Designing a minibinder for a single-stranded DNA-binding protein

The target is the SSB domain of single-stranded DNA-binding protein from Mesorhizobium japonicum.

Target sequence: VNKVILVGNLGADPEIRRLNSGEPVVNIRIATSESWRDKNSGERKEKTEWHNVVIFNEGIAKVAEQYLKKGMKVYVEGQLQTRKWQDQTGADKYTTEVVLQRFRGEL

Starting binder sequence: SREEREIERRLRRIRRVAERIAERNGDREGEDFLAASLLLFVAANPENEELAFRIALRILDEFIEARRQ

Folding the sequences together gives this model.
Amino acid sequence: VNKVILVGNLGADPEIRRLNSGEPVVNIRIATSESWRDKNSGERKEKTEWHNVVIFNEGIAKVAEQYLKKGMKVYVEGQLQTRKWQDQTGADKYTTEVVLQRFRGEL
Amino acid sequence: SREEREIERRLRRIRRVAERIAERNGDREGEDFLAASLLLFVAANPENEELAFRIALRILDEFIEARRQ
């Protein structure tokens, strides 16, 4: 099963671009935070993780463009996807993203 | 149907998260989170948009009603 659930805050307004097909692509960053008390020091600790979320769905793209703003808390459900690309030196690079599409295999 | 059960299962999960947010940060924050998240969910299900919308509205209404005492 490849399913990711994120609950967190938008780190910036969504970024929107279009593919050659005319399909929109929306990129958002979601911050998830976890806090706990350190048993040794009694000090409150916090860890924030940043997630790149890519949206290929036209309906979601419209919602993101019109209504989503930096700081809003949202629930998203998607899939991990790792894409390979090459930088200007020809070196392979790998980027892992959470992709929001119509759910496949579970719909 | 199988699709209906899956949609309801996922929407109930979102509601449970909203309930925890409301407990920690207040009813308004829970409602705002739930509304935004339900809107995104419905938009993600174009083939079942009407069904997802109806279930989402019921869940939002139930969430609001449960907090009016």

All structures and changes in binding described here are computed, and none has been confirmed by measurement.

Checked in silico, the first mutant, E29V+F33W+L40I, looks like a large downgrade, so the starting design remains the incumbent, the best so far. On the binder's second helix, Phe33 originally rests against target Val7, Lys73, Val74 and Tyr75, Leu40 meets target Val63 and Val74, and Glu29 grazes target Lys73. The mutant cannot be placed reliably. A larger ring or a differently branched side chain may spoil the fit, but no single substitution can be blamed.

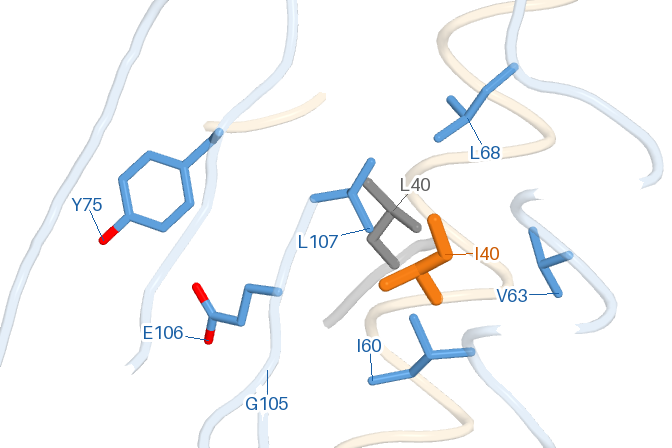
L40I, with the old side chain gray, the new one orange, and target residues including Ile60, Val63 and Tyr75 blue. Each close-up shows one of several predicted models, with close polar atoms joined by dashes; the text counts only contacts that most of the models share.

Predicted affinity for S37A+A43Y+E47W drops sharply. In the incumbent's second helix, Ser37 hydrogen-bonds to the backbone of target Tyr75, and Ala43 sits against target Gly59 and Ile60. Binder loop residue Glu47 has no steady partner. No dependable pose emerges, so the missing hydroxyl and crowding by tyrosine are only possible causes.

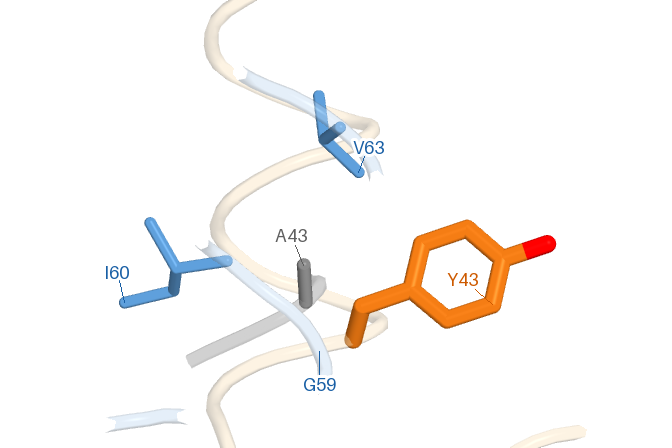
A43Y with target Gly59, Ile60 and Val63.

Modelled binding after E6R+R9Y+S37V deteriorates greatly. Glu6 and Arg9, on the binder's first helix, have no lasting target contacts to lose. That casts suspicion on binder Val37, which cannot make serine's side-chain hydrogen bond, although an uncertain pose and simultaneous substitutions leave this unproven.

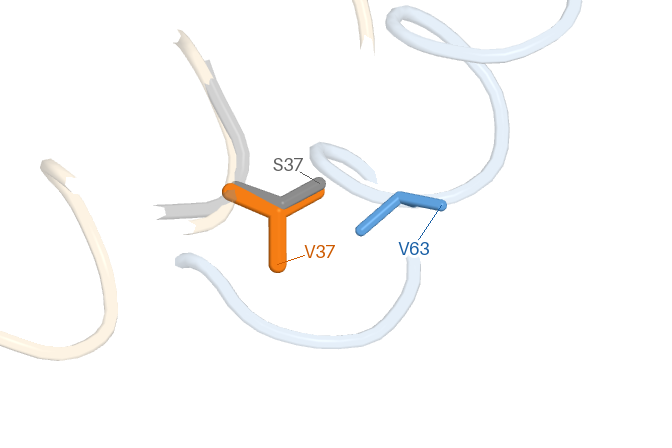
S37V with target Val63, the old binder overlaid on the new pose.

The I14V mutant's predicted binding parallels the incumbent's. Valine is one carbon smaller but still reaches target Tyr75 from the first helix. The binder shifts, and its Arg10 loses a salt bridge to target Glu77 while its Glu3 and Glu6 settle against target Phe103. Gains and losses may cancel, and isoleucine stays.

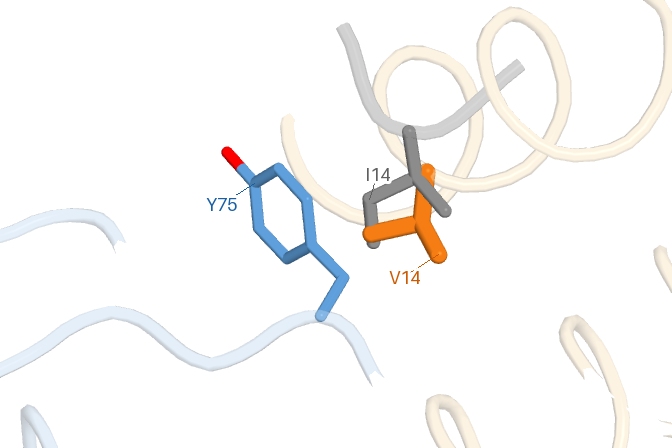
I14V with target Tyr75.

R10K yields a binder expected to grip about as firmly as the incumbent, and it is not kept. Lysine preserves this first-helix position's salt bridge to target Glu77 and remains near the like-charged target Lys3. Either positive side chain seems able to serve here.

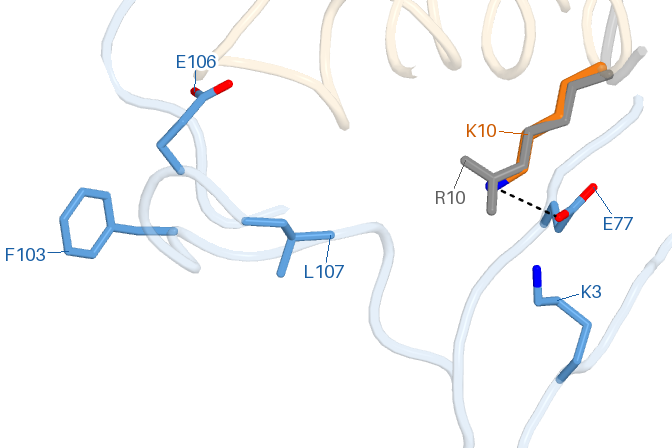
R10K with target Lys3, Glu77 and Phe103.

In silico, N45F looks like an upgrade and becomes the incumbent. Asn45, in the loop after the binder's second helix, has no steady contact, whereas phenylalanine lies against target Phe103. Neighbouring binder Pro46 also meets target Arg102. The gain plausibly comes from burying nonpolar surface between the aromatic side chains.

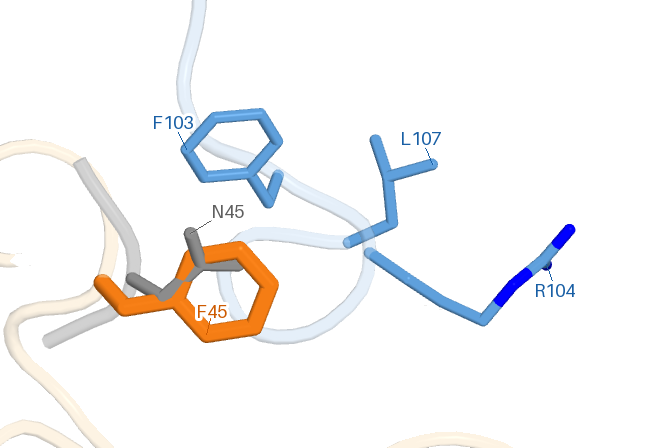
N45F with target Phe103, Arg104 and Leu107.

Predicted affinity for S37N stays about the same, so serine remains. Asparagine's amide keeps the hydrogen bond to the target backbone at Tyr75 and adds one at Lys73, while the side chain also touches target Val74. However, the pose shifts, costing binder Arg13 a hydrogen bond to target Tyr75 and moving binder Leu40 from target Val74 to Val63. A local gain may be offset elsewhere.

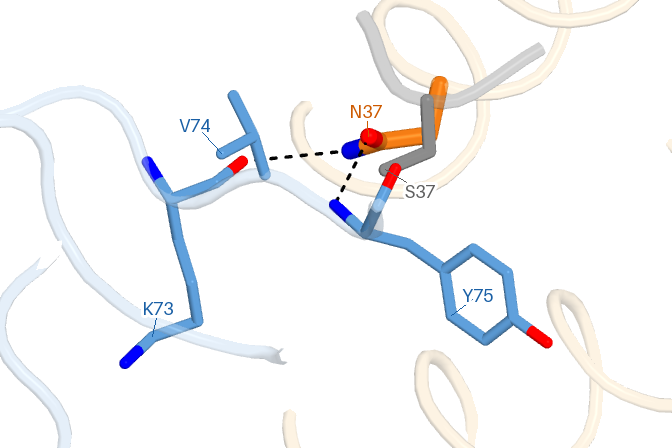
S37N with target Lys73, Val74 and Tyr75.

Computed binding after E47D remains comparable, and the incumbent stands. This binder loop residue keeps its negative charge and merely brushes target Phe103 instead of Gly105. Contacts reshuffle elsewhere, but the length of so peripheral a side chain appears to matter little.

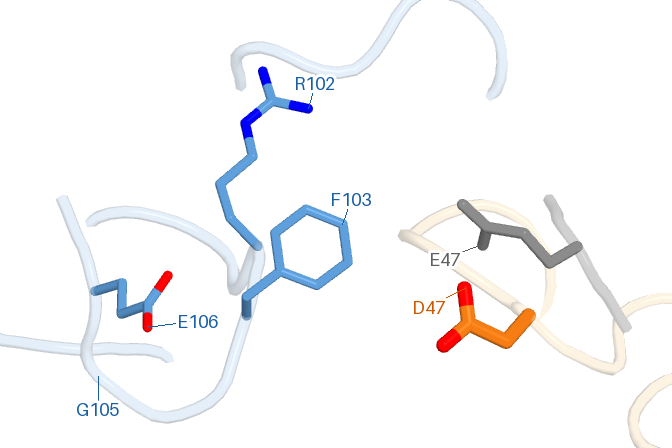
E47D with target Arg102, Phe103, Gly105 and Glu106.

The R9W mutant roughly matches the incumbent in predicted binding and is set aside. Neither side chain steadily engages the target from this first-helix position, although the pose shifts. A large hydrophobic ring presumably offers little without a surface to cover.

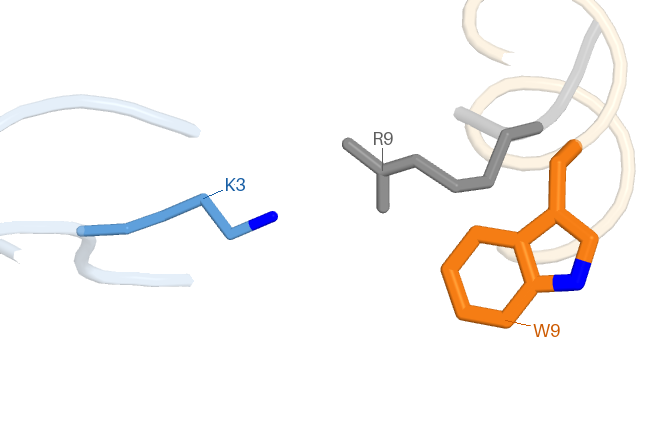
R9W with target Lys3.

A36L+S37N+A43G yields a binder predicted to grip more firmly, and all three second-helix substitutions carry forward. Where binder Ala36 only skims the surface, leucine nestles against target Leu68 and Met72, both suitably nonpolar. Binder Asn37 again bonds to the target backbone at Lys73 and Tyr75, while Gly43 gives up alanine's close contact with target Ile60. Since S37N alone makes little difference, leucine is an appealing explanation, but its effect cannot be separated from those of its companions or the shifted pose.

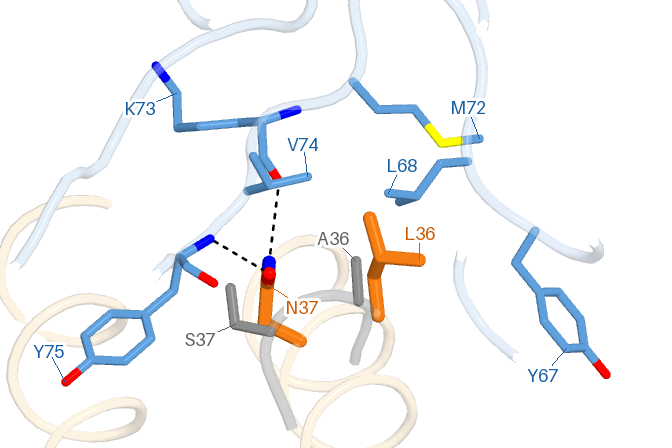
A36L+S37N with target Leu68, Met72, Lys73 and Tyr75.

Tested computationally, R13E+N37S+A44S looks like a severe downgrade. On the binder's first helix, Arg13 loses its salt bridge to target Glu77, and the incoming glutamate may repel that residue. Binder Ser37 gives up the bond to target Lys73, and polar Ser44 only grazes target Ile60, against which alanine fits well. Each loss could contribute.

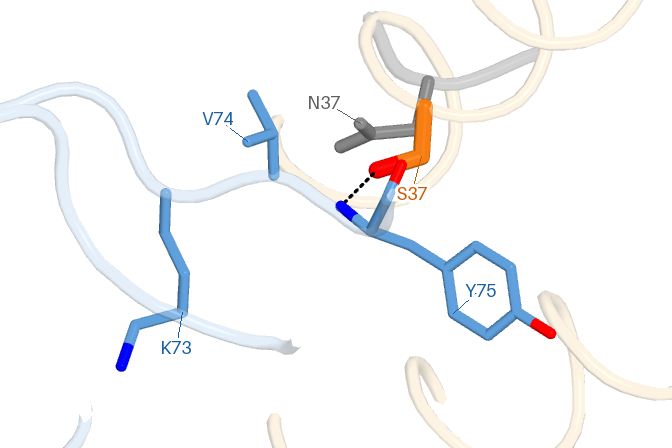
N37S with target Lys73, Val74 and Tyr75.

Predicted affinity for I14Q+I21D+N37W falls steeply, with no trustworthy pose. In the incumbent, Ile14 leans on target Tyr75, Ile21 lightly touches target Lys73, and Asn37 bonds to the backbone of both. Making the first helix more polar may weaken its packing, while tryptophan may be too bulky to replace the amide.

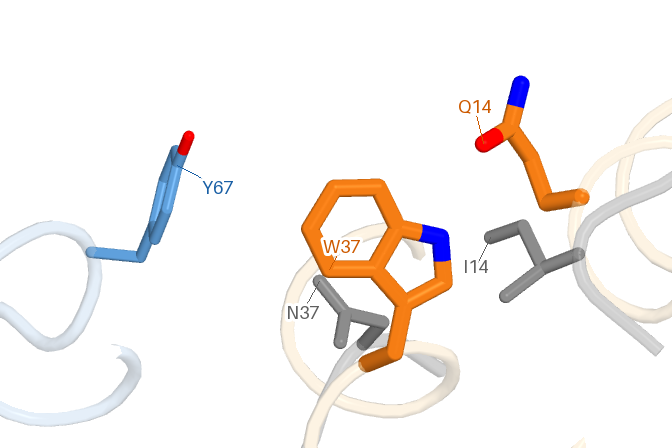
I14Q+N37W with target Tyr67, the old binder overlaid on the new pose.

Modelled binding after R9I+V17F+L40I is far poorer. The incumbent's Arg9 now hydrogen-bonds to the backbone of target Leu107, its Val17 meets target Val7 and Tyr75, and its Leu40 meets target Val63 and Ala64. The mutant's placement is too uncertain to interpret. L40I also occurs in the first mutant, which hints that branching close to the backbone is unwelcome there, but both mutants also introduce a bulky ring at the interface.

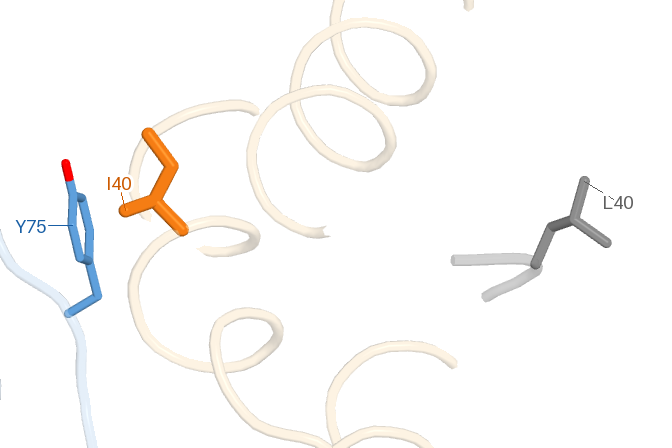
L40I with target Tyr75, the old binder overlaid on the new pose.

The E49R mutant slightly outperforms the incumbent in predicted binding and replaces it. The substitution reverses a charge on the binder's third helix, where neither side chain steadily touches the target. The contacts do not explain this small gain.

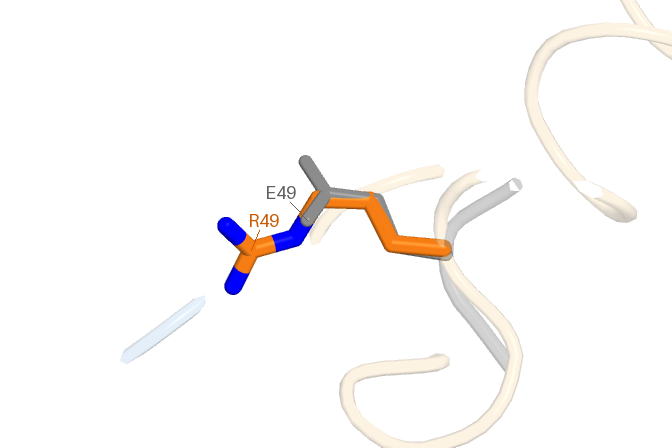
E49R, with no target residue near enough to draw.

V17I yields a binder expected to grip less firmly, so valine stays. Isoleucine touches the same target residues, Val7 and Tyr75, from the first helix, but binder Phe41 loses contact with target Tyr75 and Glu77. The extra carbon may disturb nearby packing by more than new contacts near the binder's N-terminus can repay.

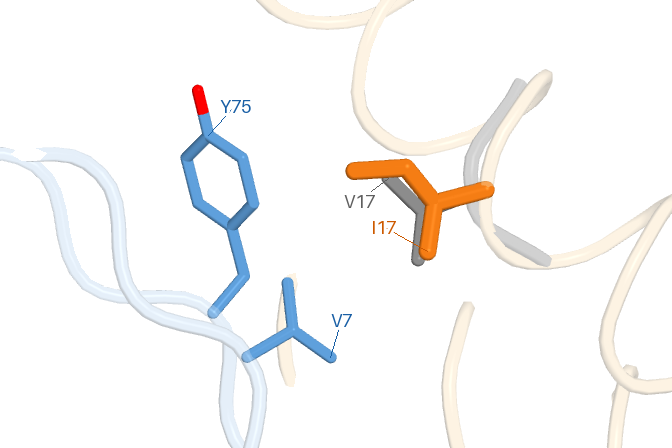
V17I with target Val7 and Tyr75.

The best design overall carries A36L+S37N+A43G+N45F+E49R. Its predicted binding is far better than the starting design's, and its interface is modelled with moderate confidence.

Final binder sequence: SREEREIERRLRRIRRVAERIAERNGDREGEDFLALNLLLFVGAFPENRELAFRIALRILDEFIEARRQ

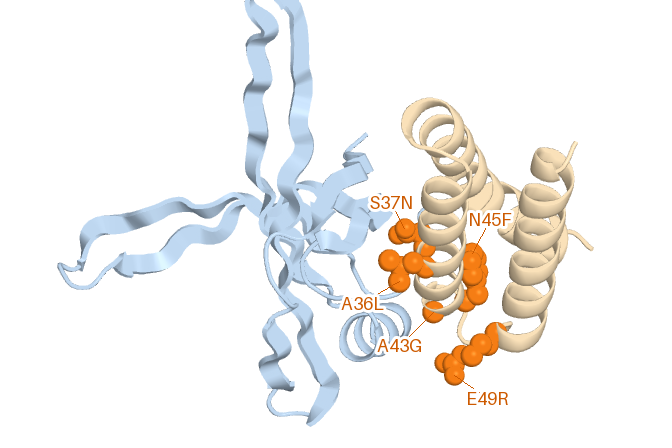
The final complex, with the target pale blue, the binder pale orange, and side chains that differ from the start as orange spheres.

The predictions favor a binder that covers the target's strands around Val7 and Tyr75 with closely fitted nonpolar side chains, here Ile14, Val17, Phe33 and Phe41. Among them, binder position 37 suits a small hydrogen-bonding residue, asparagine or serine, that can reach the target backbone. Binder Leu36 covers target Leu68 and Met72, while binder Leu39, Leu40 and Ala44 meet the helical surface around target Ile60 and Val63. Positive side chains at binder positions 10 and 13 pair with target Glu77. Phenylalanine at binder position 45 is favored on its own, although its contact with target Phe103 is not among the main ones in the final model.

The predictions argue against enlarging binder Val17, even by one carbon. More tentatively, because the evidence comes from combined substitutions, they discourage a negative charge at binder position 13, polar replacements at 14, 21 and 44, bulkier residues at 33 and 43, isoleucine at 40, and nonpolar or bulky side chains at 37.